# A Nanobody Against a LysR Family Substrate-Binding Protein

The target was the substrate-binding protein of a LysR family transcriptional regulator from Bacillales, possibly a single domain of it.

Target sequence: MYASIPLYREEYVLVVSEKHELATEDSISVNQLQSLPMIMYPKQFLGRRLLDAHSQQHGIHLNTVVETTTGPSLFRFVKANIGATLQPLPLSRSLDEPDLRIIPINDYPPTREIGIVYRADKYLSYAVQRFIETMVEKLKL

The binder was a nanobody, numbered here sequentially along its chain.

Starting sequence: QVQLVESGGGLVQAEGSLRLSCLVSGDIFSRATLGWYRQAPGKQREFVARILSDGDTKYADSVRGRFTISKDNSKKTLYLQMGSLQPEDTAVYYCRLLYRESYWGQGTQVTVSS

Predicted structure:
């Protein structure tokens, strides 16, 4: 039996090459995703399913032109300006890539929930219990 | 903290030339997309030129062939050499730095008299 503790939510942003036509925009609307060639994870990935569900909710269809299974491969295609991608903002900021740009979505950005998942039917060591308590104390919104 | 300071504006006769400068503070100058925009009275701000982190340039059709964008990474300075100036080039010129966020200068006035 698993239990979960929600901690916070992260917004998704558009990540593009510096050479991309949208790269100089301060922000975009979610509807602008309809026309863009996209680099995505396959449909069985949780992140992809979240983005597909969000797109369905807002009446848009993502135009996936490349599917790839790893982050490094995905960003290689984005750097080559083959397409754009959607990624969580904290991940995108951590990339430290001068040839990439991050473009916020100003109306209905996709979001994901970050939390702790653990086995509720297993003994947790004292150190693990303190770690969980500390994370909840410091990070839960 | 990123700050942008434009200079080099002023009054010039038609067909004249000006060189705008934009001094940028901070560490991200060489990694950023840099650009010039302008706003004439009663109009929306419009794109003039931009230079990518790798030096690739792009110009608005209205200024192509007359204006040259360049940068000096060691001086953290963006330039716009403006030639063959016409009265319709009269505007406040703004420099922009874009990396993860946009930063704008306060602008410098360029006035072209006929």
């Amino acid at each position: 039996m698993y239990a979960s503790i929600p901690l916070y939510r992260e917004e998704y942003v558009l990540v593009v090459s510096e050479k991309h036509e949208l790269a100089t925009e301060d922000s975009i609307s979610v509807n602008q995703l309809q026309s863009l060639p996209m680099i995505m994870y396959p449909k069985q990935f949780l992140g992809r399913r979240l983005l597909d569900a969000h797109s369905q909710q807002h009446g848009i269809h993502l135009n996936t032109v490349v599917e790839t299974t790893t982050g490094p491969s995905l960003f290689r295609f984005v750097k080559a300006n083959i397409g754009a991608t959607l990624q969580p903002l904290p991940l995108s900021r951590s990339l430290d890539e001068p040839d990439l740009r991050i473009i916020p979505i100003n109306d209905y950005p996709p979001t994901r929930e970050i939390g702790i998942v653990y086995r509720a039917d297993k003994y947790l060591s004292y150190a693990v219990q303190r770690f969980i308590e500390t994370m909840v104390e410091k990070l839960k919104l | 903290q990123v700050q942008l300071v434009e200079s080099g504006g002023g009054l010039v006769q038609a067909e004249g030339s000006l060189r705008l400068s934009c001094l940028v503070s901070g560490d991200i100058f060489s990694r950023a997309t840099l650009g010039w925009y302008r706003q004439a009275p009663g109009k929306q701000r419009e794109f003039v030129a931009r230079i990518l982190s790798d030096g690739d340039t792009k110009y608005a059709d209205s200024v192509r062939g007359r204006f040259t964008i360049s940068k000096d990474n060691s001086k953290k300075t963006l330039y716009l050499q403006m030639g063959s100036l016409q009265p319709e080039d009269t505007a406040v010129y703004y420099c922009r730095l874009l990396y993860r966020e946009s930063y704008w200068g306060q602008g410098t006035q360029v006035t072209v008299s006929s």

The site consisted mostly of loops. One stretch of the target ran from Glu18 and Lys19 to Asp26; another led from helical Arg93 through an acidic loop to Arg101 and Ile102 on a strand. All structures and outcomes were computed, and none was confirmed by experiment.

## The edges of the site

The first trial, S53I/D56Y/R96S/L98R, made binding far less likely by the model. Binder Ser53 had hydrogen-bonded to target Glu18, and binder Leu98 had rested against target Thr24. The binder's Asp56 and Arg96 had formed salt bridges with the target's Lys19 and Asp26. Neither bridge could survive these replacements, but no reliable pose emerged to show which change mattered.

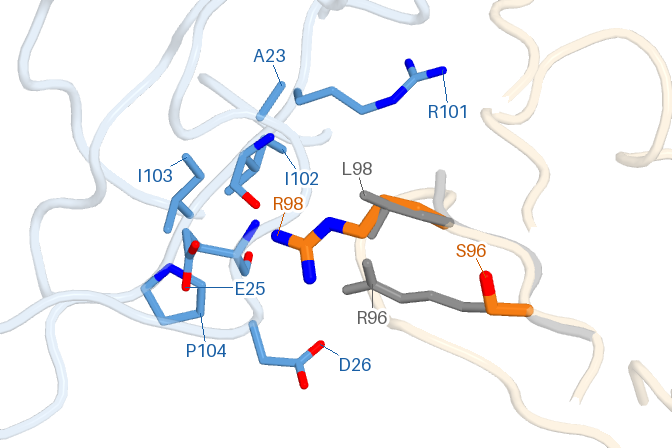
L98R and R96S, laid onto the earlier pose, near target Asp26 and Arg101, with old side chains gray, new ones orange and target residues blue. Dashes in these pictures mark polar contacts in a single prediction; the text goes by what most predictions agree on, which may be fewer bonds.

S102K left the predicted chance of binding about the same. Binder Ser102 had hydrogen-bonded to target Asp26; the longer lysine lay against that residue and reached the backbone of target Ile102. Elsewhere, binder Tyr99 gained contact with target Pro98 while binder Asp56 lost its salt bridge, perhaps an even trade. The starting design was kept.

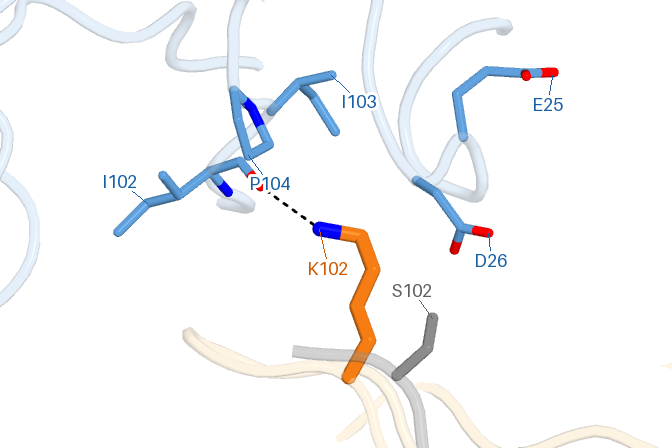
S102K beside target Asp26 and Ile102.

## The acidic loop and neighboring helix

With R31Y/L98F, the model found binding far less likely. Arg31, in the binder's CDR1, had formed a salt bridge and a hydrogen bond with target Asp96 and leaned on target Pro98. Tyrosine lacked that charge, while phenylalanine added bulk near target Thr24. No dependable pose was found.

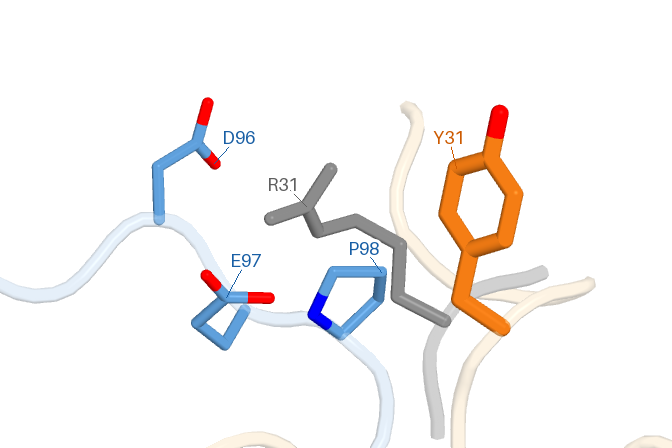
R31Y beside target Asp96, Glu97 and Pro98.

R31A/S53D/R96Y/R100K was also far less likely to bind, by the model, and could not be placed with confidence. It removed the binder arginines paired with target Asp96 and Asp26, and put an acid beside target Glu18, plausibly causing repulsion. Lysine retained the charge of binder Arg100, which had sat close to the equally positive target Arg93.

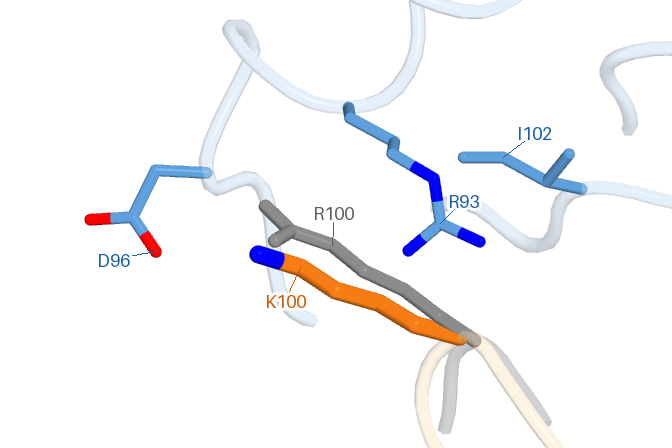
R100K, laid onto the earlier pose, near target Arg93, Asp96 and Ile102.

Predicted binding became far less likely with L52F/S53A/R96K/R100F. Binder Leu52 had lain against target Glu18 and Lys19. Alanine removed the neighboring hydroxyl that bonded to Glu18, lysine offered target Asp26 fewer hydrogen-bond donors, and phenylalanine at binder position 100 could not donate to the target's Arg93 backbone. The pose was too uncertain to apportion blame.

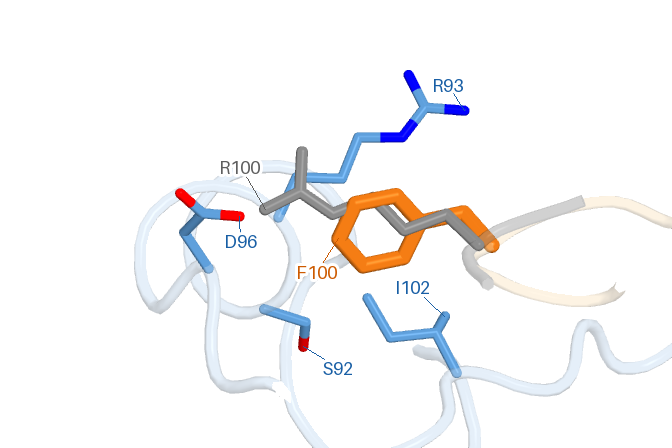
R100F near target Arg93, Asp96 and Ile102.

E101D made the nanobody more likely to bind, by the model, and became the best design so far. Binder Glu101 had only grazed target Arg93, whereas aspartate formed a salt bridge with it. Binder Tyr99 also gained contacts with target Asp96 and Glu97. Since the charge was unchanged, the shorter side chain probably positioned it better.

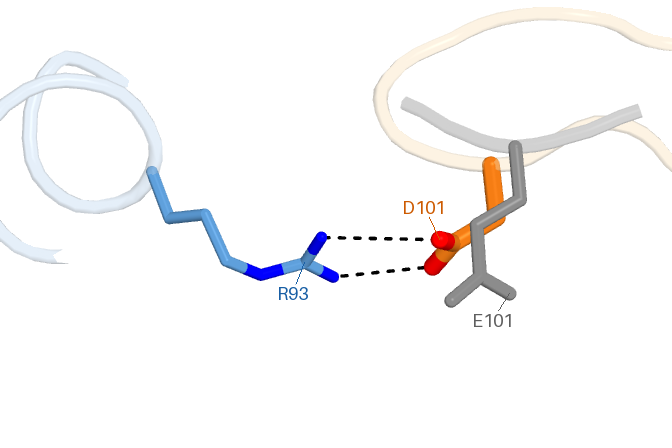
E101D beside target Arg93.

## The center of the interface

Added to the Asp101 design, R31K/A32S/L98F/Y99G left binding far less likely in the model. Binder Arg31 and Tyr99 had both held the target's acidic loop, but their replacements made no lasting contact, nor did Ser32. Binder Phe98 touched target Arg101 but no longer Thr24. The nanobody shifted, bringing its framework residues Tyr37 and Phe47 onto Thr24 and losing the bonds from its Ser53 and Asp54 to target Glu18 and Lys19.

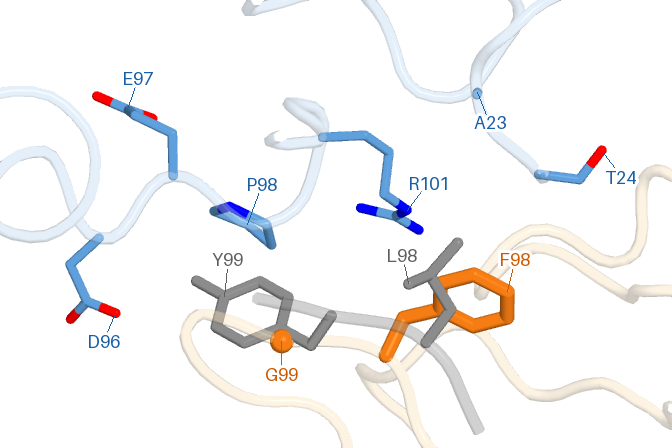
Y99G and L98F near target Thr24, Asp96, Glu97 and Arg101.

T33N alone made the design far less likely to bind, by the model, with no trustworthy pose. Binder Thr33 had hydrogen-bonded to both Glu18 and Arg101 of the target, linking the two stretches of the site. Asparagine is polar too, so the result suggested a need for threonine's compact shape and precisely placed hydroxyl.

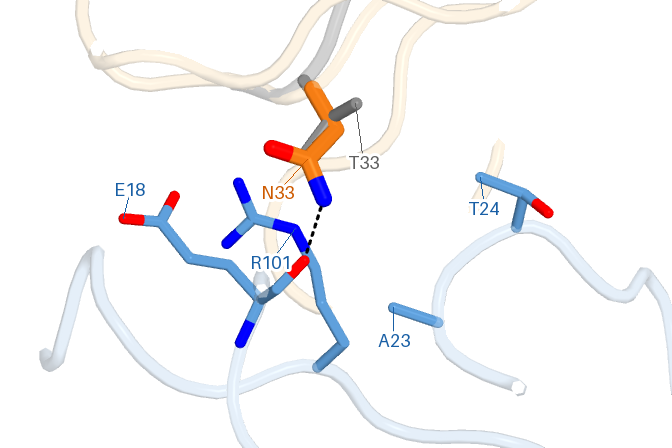
T33N near target Glu18 and Arg101.

R31G lowered the modelled likelihood of binding. Glycine preserved the backbone hydrogen bond to target Arg101 but gave up the arginine's contacts with target Asp96 and Pro98. Binder Tyr99 also lost part of its hold on that loop, and a new bond from binder Arg100 to the target's Leu95 backbone apparently did not compensate.

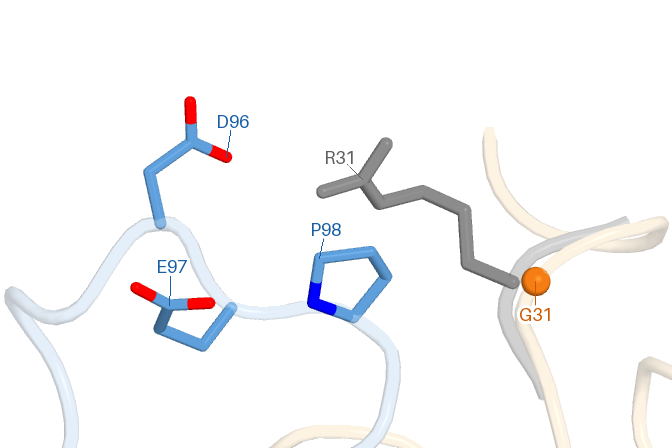
R31G beside target Asp96, Glu97 and Pro98.

The model judged R31H/Y99S far less likely to bind and gave no reliable pose. Histidine, shorter and mostly neutral, was probably a poor partner for target Asp96. Serine kept a hydroxyl but lacked the reach and ring with which binder Tyr99 had met target Asp96 and Glu97.

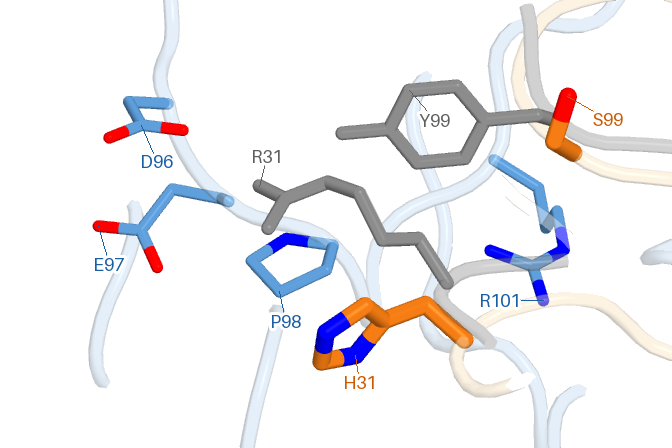
R31H and Y99S near target Asp96, Glu97 and Pro98.

## The surfaces facing CDR2 and CDR3

L52F/S53H was more likely to bind, by the model, and replaced the Asp101 design as the best design so far. Binder Phe52 covered target Glu18 and Lys19, as leucine had. Binder His53 kept serine's hydrogen bonds to Glu18 and the target's Pro98 backbone, added one to target Asp99, and packed against all three. A polar ring seemed suited to this acidic spot, although neither change was tested alone.

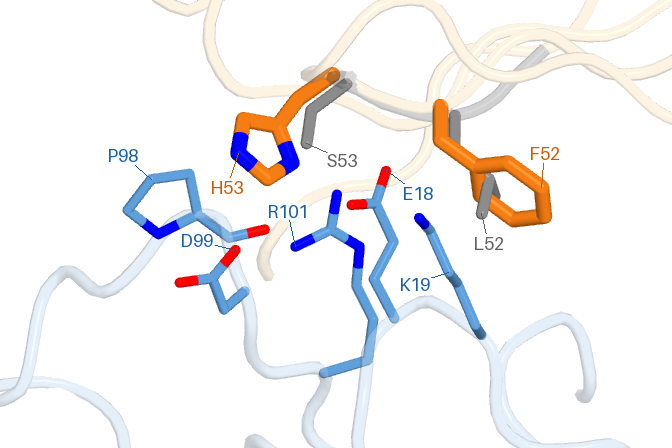
S53H and L52F near target Glu18, Lys19, Pro98 and Asp99.

L98I left the new design about as likely to bind in the model, and was not kept. Binder Leu98 had touched target Thr24 and Arg101. Isoleucine still met Thr24, while its backbone hydrogen-bonded to Arg101, so either aliphatic shape appeared to fit.

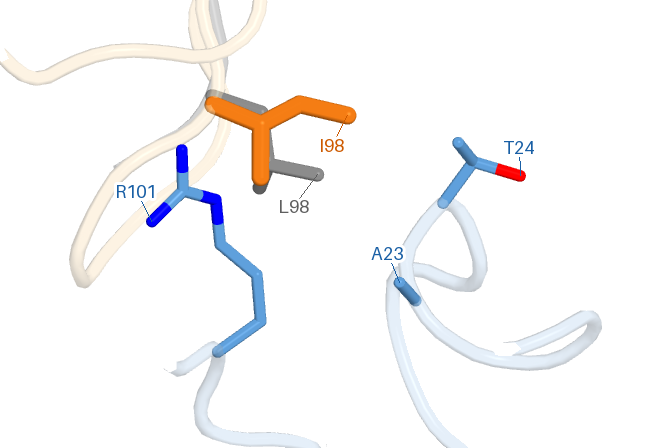
L98I near target Thr24 and Arg101.

After T33Y/Y99D, the computed chance of binding fell steeply and no pose was dependable. A large ring replaced the binder's small threonine between target Glu18 and Arg101, probably crowding them. Aspartate at binder position 99 would have brought negative charge toward target Asp96 and Glu97, where tyrosine had hydrogen-bonded.

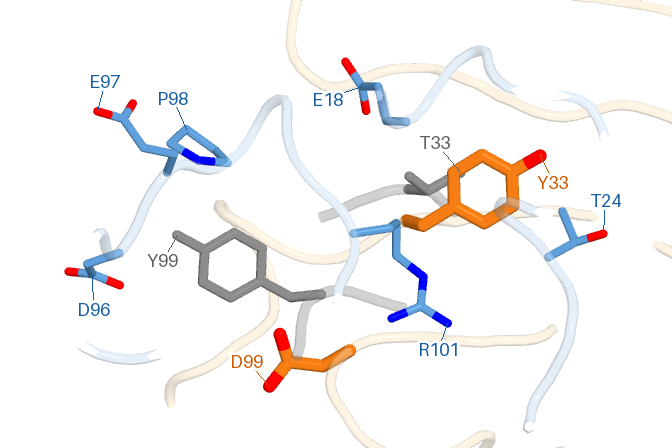
Y99D and T33Y near target Glu18, Asp96, Glu97 and Arg101.

F52E/D54Y/R96N/R100Y likewise proved far less likely to bind, by the model, with no settled placement. It put an acid beside target Glu18 and removed the charges through which binder Asp54, Arg96 and Arg100 had been pairing with target Lys19, Asp26 and Asp96, respectively. Any of these changes could have contributed.

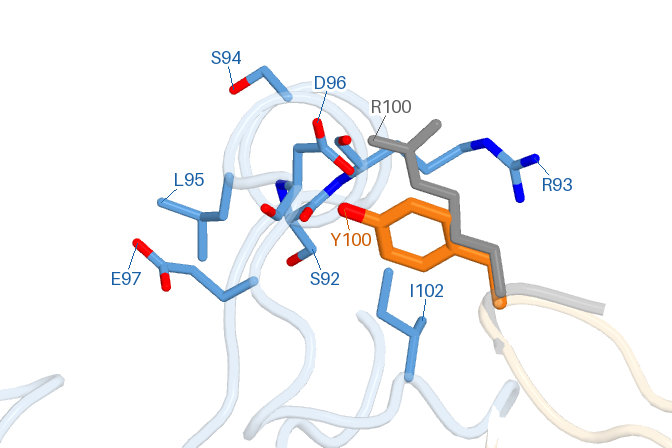
R100Y, laid onto the earlier pose, near target Arg93, Asp96 and Ile102.

F52Y/L98I/R100Q/S102K raised the predicted likelihood of binding and was kept. Binder Tyr52 packed as phenylalanine had, and Ile98 repeated its earlier contacts. Binder Gln100 gave up the salt bridge to target Asp96 but kept the hydrogen bond to the target's Arg93 backbone and touched target Ile102; its neutrality may have eased repulsion from Arg93. Binder Lys102 lay along target Glu25 and Asp26 and bonded to the Ile102 backbone. L98I and S102K had each made little difference earlier, but the gain could not be assigned to any one change.

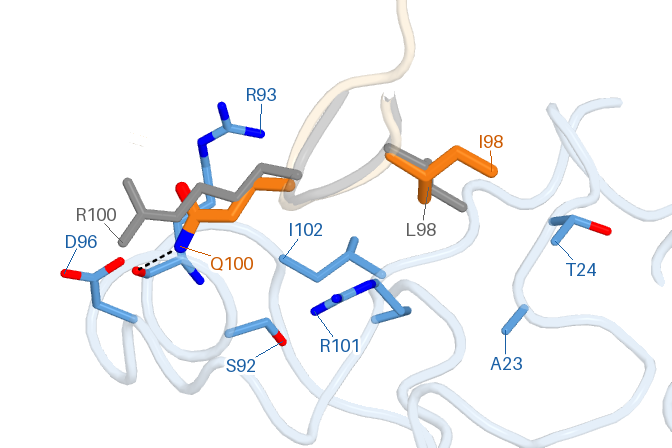
R100Q and L98I near target Thr24, Arg93, Arg101 and Ile102.

## What the site favored

The best design overall carried L52Y/S53H/L98I/R100Q/E101D/S102K. By the model it was far more likely to bind than the starting nanobody, and its interface was confidently predicted.

Final sequence: QVQLVESGGGLVQAEGSLRLSCLVSGDIFSRATLGWYRQAPGKQREFVARIYHDGDTKYADSVRGRFTISKDNSKKTLYLQMGSLQPEDTAVYYCRLIYQDKYWGQGTQVTVSS

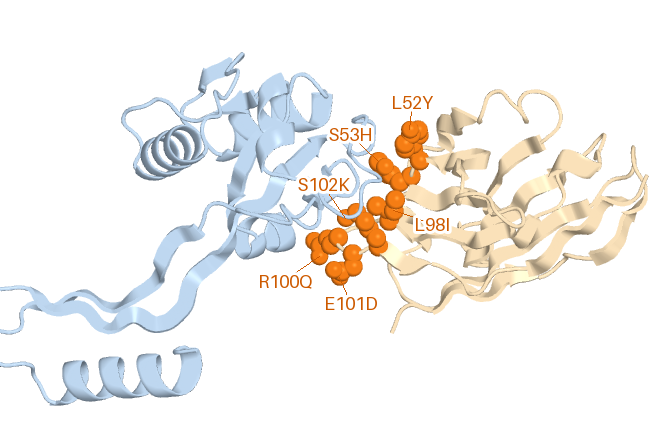
The final complex, with the target pale blue, the binder pale orange and side chains differing from the start as orange spheres.

The predictions favored charges matched to individual partners. Single changes supported binder Arg31 against target Asp96 and binder Asp101 against target Arg93, as well as a small hydroxyl-bearing Thr33 between target Glu18 and Arg101. The salt bridges from binder Asp54 and Asp56 to target Lys19, and from binder Arg96 to target Asp26, were retained but tested only within combined changes.

Around these, the model favored an aromatic ring at binder position 52, histidine at 53 and tyrosine at 99 against the acidic loop. It accepted leucine or isoleucine at 98, neutral glutamine at 100, and serine or lysine at 102. It argued against replacing Arg31 or Thr33 and, less directly, against shrinking Tyr99, stripping several salt bridges at once, or placing acids beside target Glu18 and Asp96.